How a nanobody settles on mL53: a walk through one design run

Our target was mL53, a protein of the large subunit of the yeast mitochondrial ribosome, and our binder was a nanobody, a single small antibody domain. Everything I will describe, the structures and the verdicts alike, is a prediction model's opinion of the interface; nobody measured any of it at the bench. Both chains are numbered straight through from their first residue, so the nanobody numbers don't follow the usual antibody schemes.

The target sequence: MITKYFTSAIVRMPPAGHAAKLARVFLAQIPPRQRTDIDVQFKLLNPTETAVPEIKVKFKDGTLLDVDPLTTSTREMVETFDRHSRKLQVEDALKE

The starting nanobody: EVQLVESGGGLVQAGGSLRLSCVASGIITDDNFMAWYRQPPGNERDWVATIFLDWIGYADSVKGRFTVSRDNAKNTLYLQMNSLEPEDTATYYCWDLNLGIWGQGTLVTVSS

Predicted complex (target, then binder):
């Protein structure tokens, strides 16, 4: 997962199930060097809470993207965020 | 079978401090996604704090008062609770996502 262009993320996750496991994978794929550079806020939902889980990323260009943690696979999540990161990577290369 | 056992609960006056421990009967590492929850009397379990790798998160109601930490050499998760208020009265549970298990809980009672 390309995290260079992330500025912040919101991770709202239940304590168990697919959405919890996907959120754990998301957090683990942020390199240690970038964990202080990206404002990541996460909250665990209560076990009986009906609030919708969320993984949302803000990019350096102000773009907001999210995935539905209940239905999105790890591969789909990575592809969703990498598509925008690659766009910004190309734009950076054109500036230099 | 891995078990989680909480301890350190008890009766404390408002403004006091307690340190909770959650001891795992097996090996835990930084890769274990672990949390503290609490269940006030007659209410649902509420999230308190989480630790995973170098990520730490707190519920807004405990920020600045509670500190989660872990000692992997002792297979132990800690919750340091300072400036306790009557609203902190609850049974406190340790939870591990990787293992999919809850501890039995430890009762904390904060009196005014």
């Amino acid at each position: 997962m390309i995290t260079k262009y992330f500025t912040s993320a919101i991770v709202r996750m239940p304590p168990a199930g697919h959405a919890a496991k996907l959120a754990r994978v998301f957090l683990a794929q942020i390199p240690p060097r970038q964990r202080t550079d990206i404002d990541v806020q996460f909250k665990l939902l209560n076990p009986t809470e009906t609030a919708v889980p969320e993984i949302k990323v803000k990019f350096k260009d102000g773009t907001l993207l999210d995935v539905d943690p209940l239905t999105t696979s790890t591969r789909e999540m990575v592809e969703t965020f990498d598509r925008h990161s690659r766009k910004l990577q190309v734009e950076d290369a054109l500036k230099e | 079978e891995v078990q989680l056992v909480e301890s350190g609960g008890g009766l404390v006056q408002a403004g006091g401090s307690l340190r909770l421990s959650c001891v795992a009967s097996g090996i835990i590492t930084d890769d274990n996604f672990m949390a503290w929850y609490r269940q006030p009397p007659g209410n649902e379990r509420d999230w308190v704090a989480t630790i995973f790798l170098d990520w730490i998160g707190y519920a807004d109601s405990v920020k600045g008062r509670f500190t989660v930490s872990r000692d992997n050499a002792k297979n132990t998760l800690y919750l340091q609770m300072n400036s306790l208020e009557p609203e902190d009265t609850a049974t406190y549970y340790c939870w591990d996502l990787n293992l999919g298990i809850w501890g039995q809980g430890t009762l904390v009672t904060v009196s005014s």

The starting design sat across a helix, a strand and two loops of the target. CDR2 did much of the work. Binder W55 lay against target L27, I30, R35, V40 and F42, and its side chain hydrogen-bonded to the backbone of L27. Beside it, F52 covered R24, L27 and A28, L53 touched A28 and R35, and D54 formed a salt bridge with R35. F33 in CDR1 reached M13, R24 and L44. In CDR3, W95 rested on P15, L97 on A20 and R24, and N98 hydrogen-bonded to R24. The framework joined in too: Y37, R45, W47 and W102 leaned on the strand and the loop after it, from F42 to P47, while E44 and D46 hydrogen-bonded to T48 and N46.

The first step was L53P, in CDR2. L53P vs. the best design so far, which was still the start: predicted to be much weaker. The leucine had covered A28 and R35, and the proline held neither. Its neighbors slipped as well, with F52 losing R24 and A28. Proline is smaller and more rigid than leucine, which may be why this stretch of the loop no longer fit. The change was dropped.

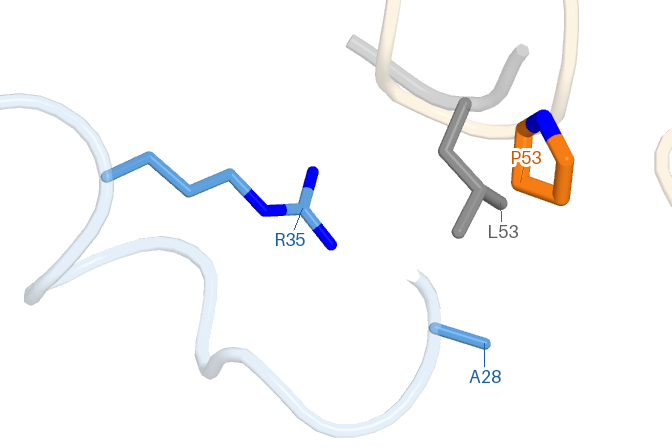
Close-up of L53P, with the old side chain in gray, the new one in orange, and target residues A28 and R35 in blue. In every panel, a dashed line is a polar contact in that particular model; the text goes by what most predictions agree on, which may be fewer bonds.

The second step was D54G, one position along. After D54G, the binder was predicted to show parity in affinity with the best design so far. That is interesting, because the aspartate's salt bridge with R35 went away, and glycine has no side chain to replace it. The backbone of L53 picked up a hydrogen bond to R35, which may have made up for some of the loss. With no gain, the start stayed in place.

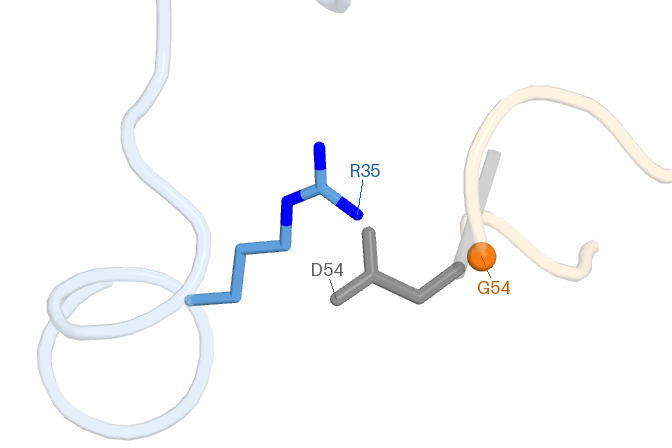
Close-up of D54G, with target residue R35.

Next came I56K, at the end of CDR2. According to the structural model, I56K left binding to the target essentially unaffected. The isoleucine had only grazed F42, and so did the lysine. W55 lost its hydrogen bond to the backbone of L27, yet the verdict didn't move. A side chain at the edge of the contact probably has little say either way. The change was not kept.

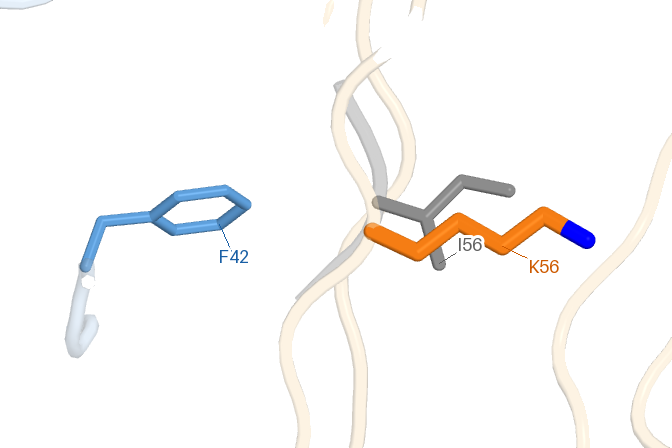
Close-up of I56K, with target residue F42.

The next step changed three CDR2 neighbors at once: F52L + L53M + D54N. The triple change vs. the best design so far: much weaker, by prediction. L52 kept L27 but lost R24 and A28, M53 kept R35 but lost A28, and N54 gave up the salt bridge. W47 and W55 also lost contacts. Leucine is smaller than phenylalanine and has no ring, so thinner cover over the helix is a plausible reason, but the three changes can't be separated here. None was carried forward.

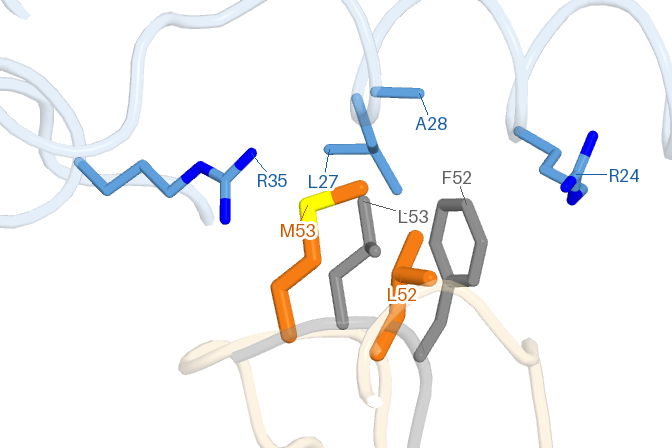
Close-up of F52L and L53M, with target residues R24, L27, A28 and R35.

Then came L53D, a single change back at position 53. After L53D, the binder was expected to show a large loss in affinity relative to the best design so far. On paper the new residue did something attractive: the aspartate made a salt bridge with R35. But it no longer covered A28, and R45 and W47 each lost a contact elsewhere. My reading is that a charge is a poor substitute for a greasy side chain next to an alanine. The leucine stayed.

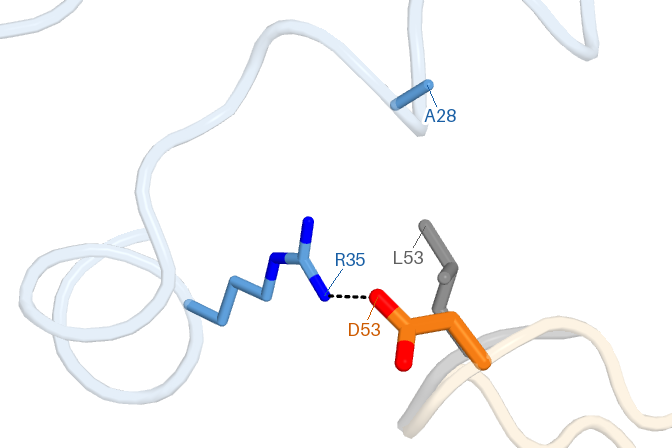
Close-up of L53D, with target residues A28 and R35.

The next step moved to CDR3 with N98Q. According to the structural model, N98Q left binding to the target about where it was. The asparagine had hydrogen-bonded to R24; the glutamine, one carbon longer, lay against R24 instead. Both are polar and uncharged, so one modest contact with the arginine may simply have been traded for another. The design stayed as it was.

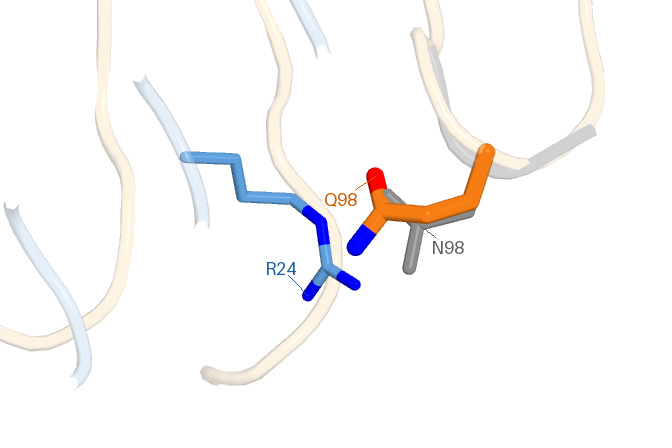
Close-up of N98Q, with target residue R24.

After that came another triple, F52G + L53Y + N98D. Together vs. the best design so far: predicted weaker. G52 touched nothing steadily, where the phenylalanine had covered R24, L27 and A28. Y53 kept A28 but not R35. D98, on the other hand, gained a salt bridge with R24, as opposite charges would suggest. The likeliest cost is the missing ring at 52, though the combination doesn't prove it. All three were set aside.

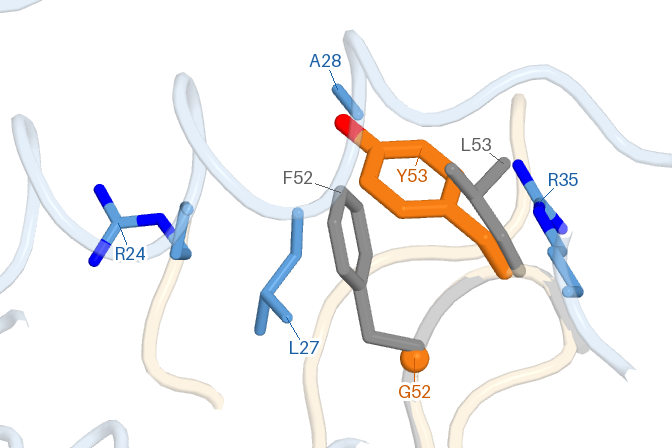
Close-up of L53Y and F52G, with target residues R24, L27, A28 and R35.

The next step was G100E, late in CDR3. After G100E, the binder was predicted to show a gain in affinity over the best design so far. The glycine had made no steady contact with the target. The glutamate formed a salt bridge with K21, a negative charge meeting a positive one where there had been nothing, and that is the natural explanation. E100 was kept, and the steps that follow build on it. In this new best design, L53 touched A28 but no longer R35, and W95 hydrogen-bonded through its side chain to the backbone of P15 while also touching A16.

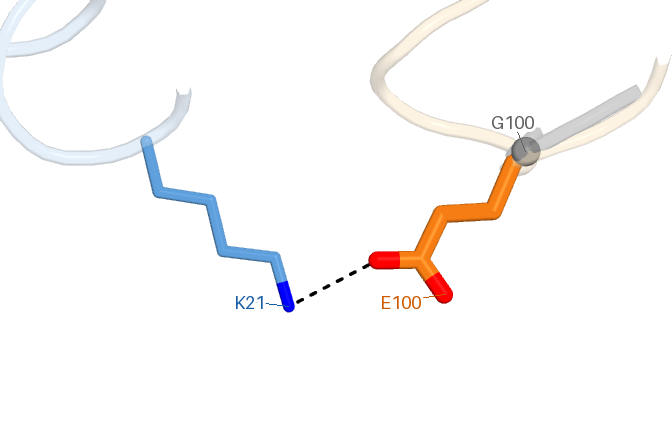
Close-up of G100E, with target residue K21.

Then A35F was tried, at the end of CDR1. According to the structural model, A35F sharply decreased binding to the target. The alanine had only brushed L44, and the phenylalanine sat firmly against it. But F33 and Y37 both lost that same leucine, and the backbone of R45 lost a hydrogen bond to N46. The large ring probably took space its neighbors were using. The alanine stayed.

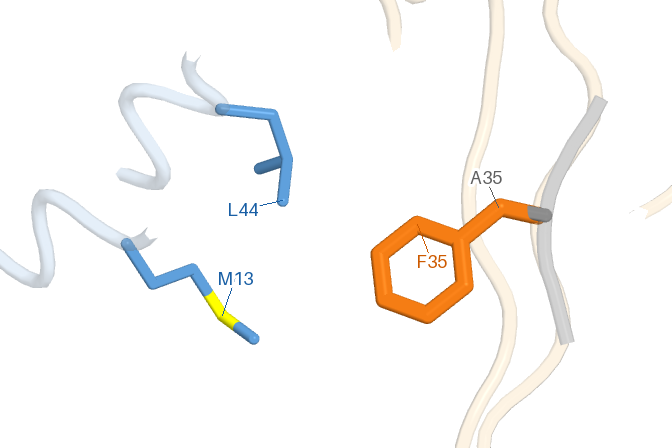
Close-up of A35F, with target residues M13 and L44.

The next step paired D31L + E100D. The pair vs. the best design so far: much weaker, as modelled. D31 had sat lightly near R24, and E100 held the salt bridge with K21. Aspartate keeps the charge but is one carbon shorter, so it may reach K21 less well. That is only a guess, because the model couldn't settle on a placement for this variant, which leaves no contacts to compare. Neither change went forward.

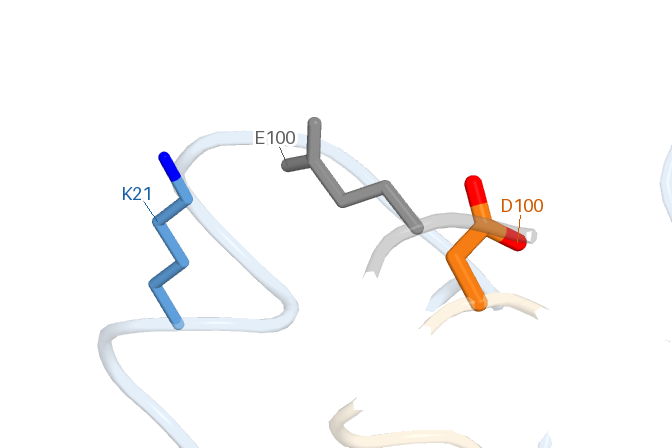
Close-up of E100D, with target residue K21.

Next were three changes over two loops: W55G + G57D + L97Y. After this trio, the binder was expected to show a large loss in affinity relative to the best design so far. Again the model gave no placement it trusted. What we do know is what was taken away: W55 had touched five target residues, and glycine can offer none of that surface. That loss alone could be serious, but the blame can't be divided among the three. All were dropped.

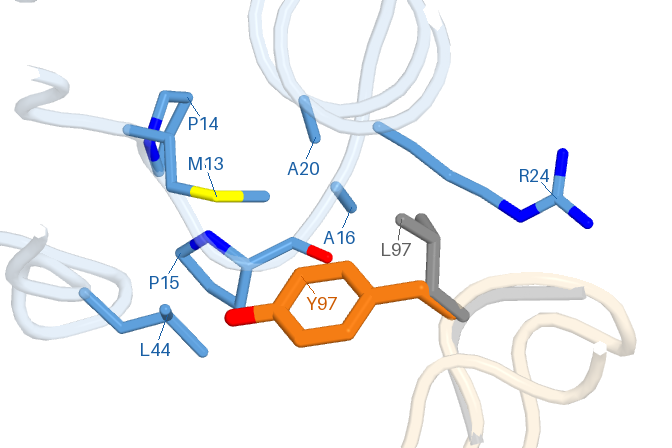
Close-up of L97Y, with the variant laid onto the earlier design's pose and target residues M13, P14, P15, A16, A20, R24 and L44.

Another trio followed: F33I + G57Y + W95F. According to the structural model, the three together greatly decreased binding to the target. Y57 did well on its own account, resting on Q41 and F42 and hydrogen-bonding to the backbone of V40. I33, however, made only faint contacts where the phenylalanine had held M13, R24 and L44. F95 kept P15 but lost the hydrogen bond, since phenylalanine has no polar group in its side chain. Those losses may have outweighed the gain at 57. Nothing was kept.

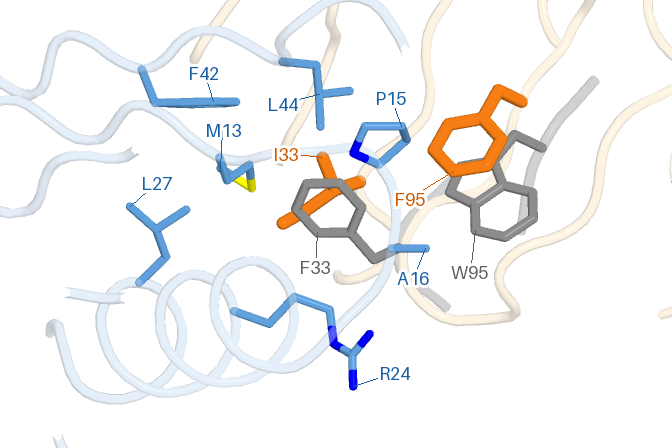
Close-up of F33I and W95F, with target residues M13, P15, A16, R24, L27, F42 and L44.

Then came F33S + A35V + I56A. The trio vs. the best design so far: much weaker, again by prediction. No reliable placement came back, so the contacts can't tell us why. The suspect is F33S, which puts a small polar side chain where a large greasy one had met M13, R24 and L44. A35 and I56 had touched the target only lightly. The best design stood.

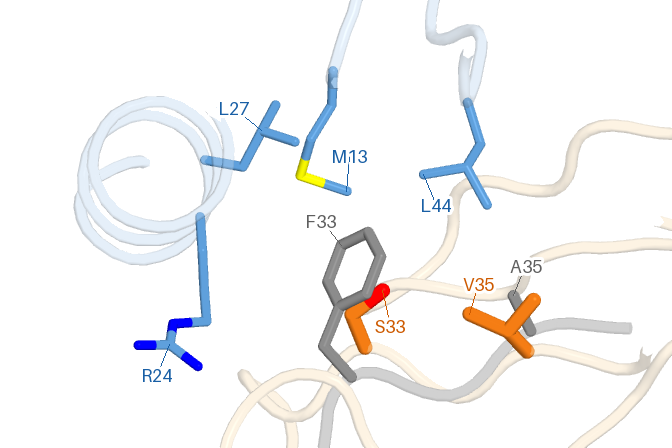
Close-up of F33S and A35V, with target residues M13, R24, L27 and L44.

The next step was F33Y + L53F + E100V. After these changes, the binder was predicted to show a large loss in affinity relative to the best design so far. Here too the model found no placement it trusted. One loss is certain from chemistry alone: valine has no charge, so it couldn't keep the salt bridge with K21. How much the other two changes contributed is unknown. All three were discarded.

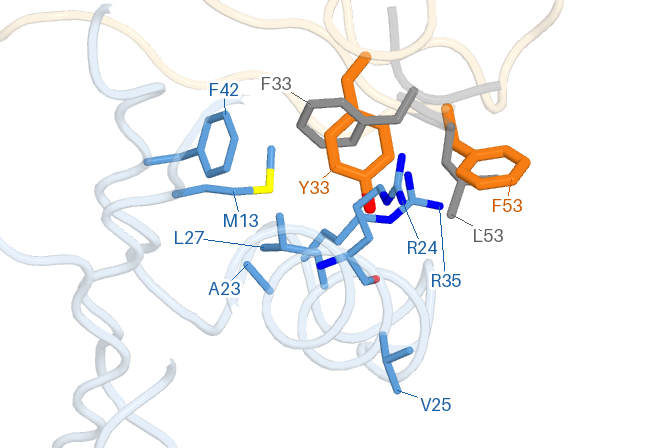
Close-up of F33Y and L53F, with target residues M13, A23, R24, V25, L27, R35 and F42.

After that, F33M + L53P. According to the structural model, this pair decreased binding to the target. M33 kept M13 and R24 and exchanged L44 for F42, so the methionine held its ground. P53 again had no steady contact, just as when it was tried alone. L97 moved off A20 and R24 and onto P15 and L44. The proline is the more likely culprit, given its earlier result. Neither change was carried on.

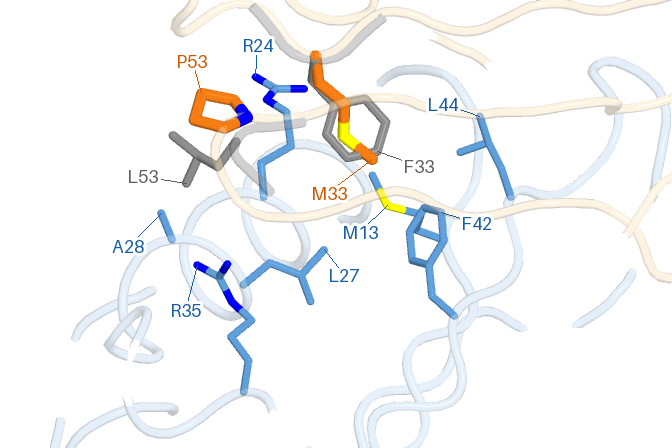
Close-up of F33M and L53P, with target residues M13, R24, L27, A28, R35, F42 and L44.

The next step kept that methionine and paired it differently: F33M + W95L. The pair vs. the best design so far: stronger, in the model's view. M33 again met M13, R24 and F42. L95 held P15 but lost the tryptophan's hydrogen bond and its contact with A16. L97 shifted onto P15 and L44, and its backbone hydrogen-bonded to R24. E100 left K21, and in this design it rested on A16 and hydrogen-bonded to the backbone of G17. A flexible methionine may have let CDR3 resettle, but the pair shares the credit. Both changes were kept.

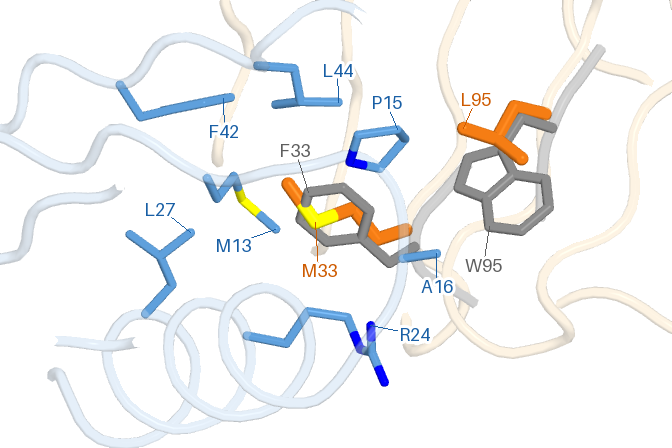
Close-up of F33M and W95L, with target residues M13, P15, A16, R24, L27, F42 and L44.

Next came L95T + E100T. After this pair, the binder was expected to show a loss in affinity relative to the best design so far. T95 lost P15, and T100 only skimmed A16, without the hydrogen bond to G17. The backbone bond from L97 to R24 went too. Threonine is smaller than either residue it replaced, and it probably fell short at both places. L95 and E100 stayed.

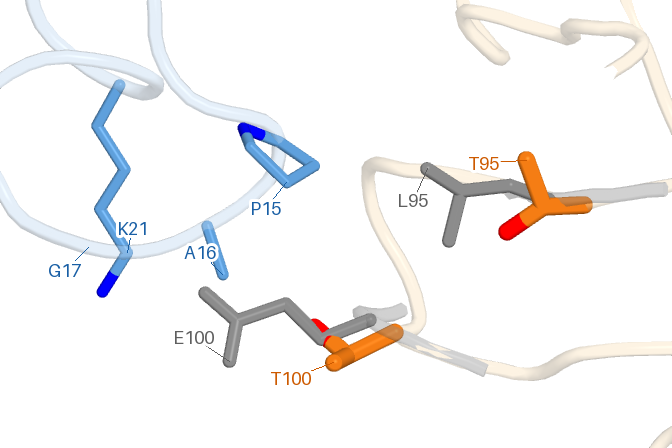
Close-up of E100T and L95T, with target residues P15, A16, G17 and K21.

Then F52Y, a single change in CDR2. According to the structural model, F52Y left binding to the target more or less unaffected. The tyrosine kept the ring over R24 and L27 and added a hydrogen bond to the backbone of R24, but it lost A28. One gain and one loss may roughly have cancelled. The phenylalanine was retained.

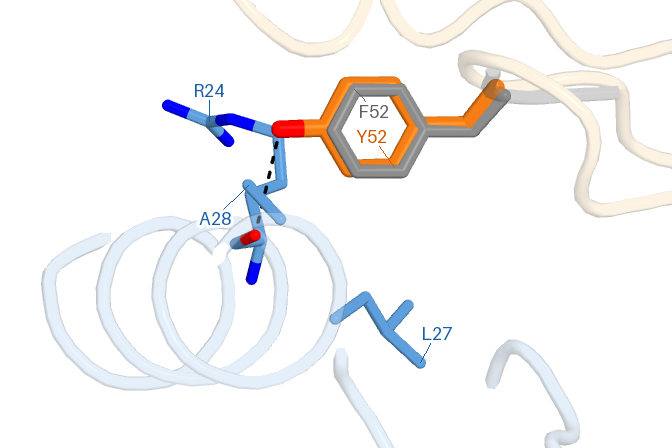
Close-up of F52Y, with target residues R24, L27 and A28.

The next step was D54G + G57F + L95W. The three together vs. the best design so far: stronger, as predicted. F57 now lay on L27, V40 and F42, where the glycine had barely met F42. W95, the residue the design began with, hydrogen-bonded once more to the backbone of P15. G54 gave up the salt bridge with R35, as it had before without harm. The new aromatic surface at 57 is an appealing reason, but the tryptophan came back at the same time, so they share the credit. All three changes were kept.

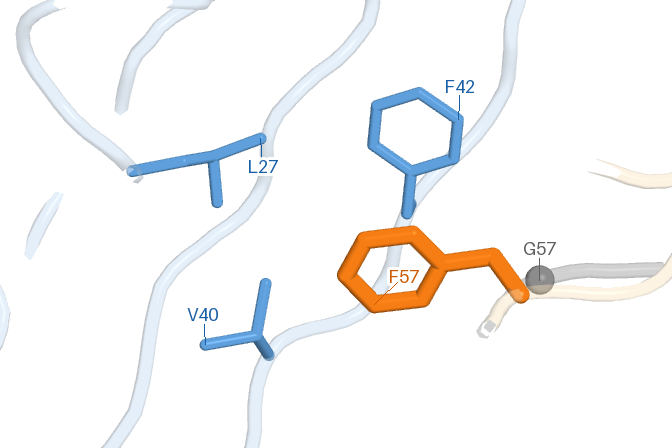
Close-up of G57F, with target residues L27, V40 and F42.

That was the last step, and this design finished as the overall best, predicted to bind far better than the start. It differs from the start by F33M, D54G, G57F and G100E.

The final nanobody: EVQLVESGGGLVQAGGSLRLSCVASGIITDDNMMAWYRQPPGNERDWVATIFLGWIFYADSVKGRFTVSRDNAKNTLYLQMNSLEPEDTATYYCWDLNLEIWGQGTLVTVSS

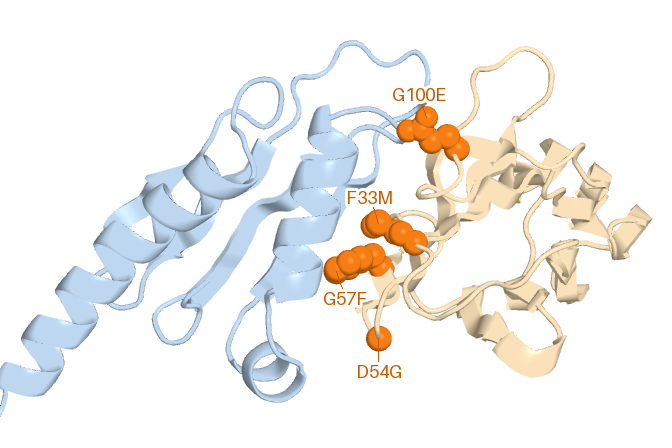
The whole final complex, with the target in pale blue, the binder in pale orange, and the side chains that differ from the start as orange spheres.

So what does this face of mL53 seem to want? The predictions favor a broad, greasy CDR2. Position 52 wants an aromatic ring over R24 and L27; phenylalanine and tyrosine came out level, while the leucine and glycine versions lost ground in company with other changes. Position 53 is best left as leucine against A28. Proline and aspartate each failed there alone, and no replacement tried in a combination helped. W55 covers the most target residues, and the one set of changes that removed it did badly. At 57 an aromatic can reach V40 and F42. Phenylalanine was part of a winning set, though tyrosine was part of a losing one, so that lesson is tentative.

In CDR1, position 33 wants a sizeable greasy side chain that reaches M13 and R24. Methionine looks at least workable, and position 35 should stay small. In CDR3, position 95 should cover P15, with tryptophan or leucine rather than threonine, and position 100 favors glutamate, which found a partner either in K21 or in the loop at A16 and G17.

As for what to avoid, the predictions warn against proline or a charge at 53, and against bulk at 35. They also suggest not paying too much for a salt bridge with R35: giving one up at 54 cost nothing visible, and gaining one at 53 didn't rescue the design. On this surface, well-placed greasy cover seems to come first, with charge helping where it meets an unused partner.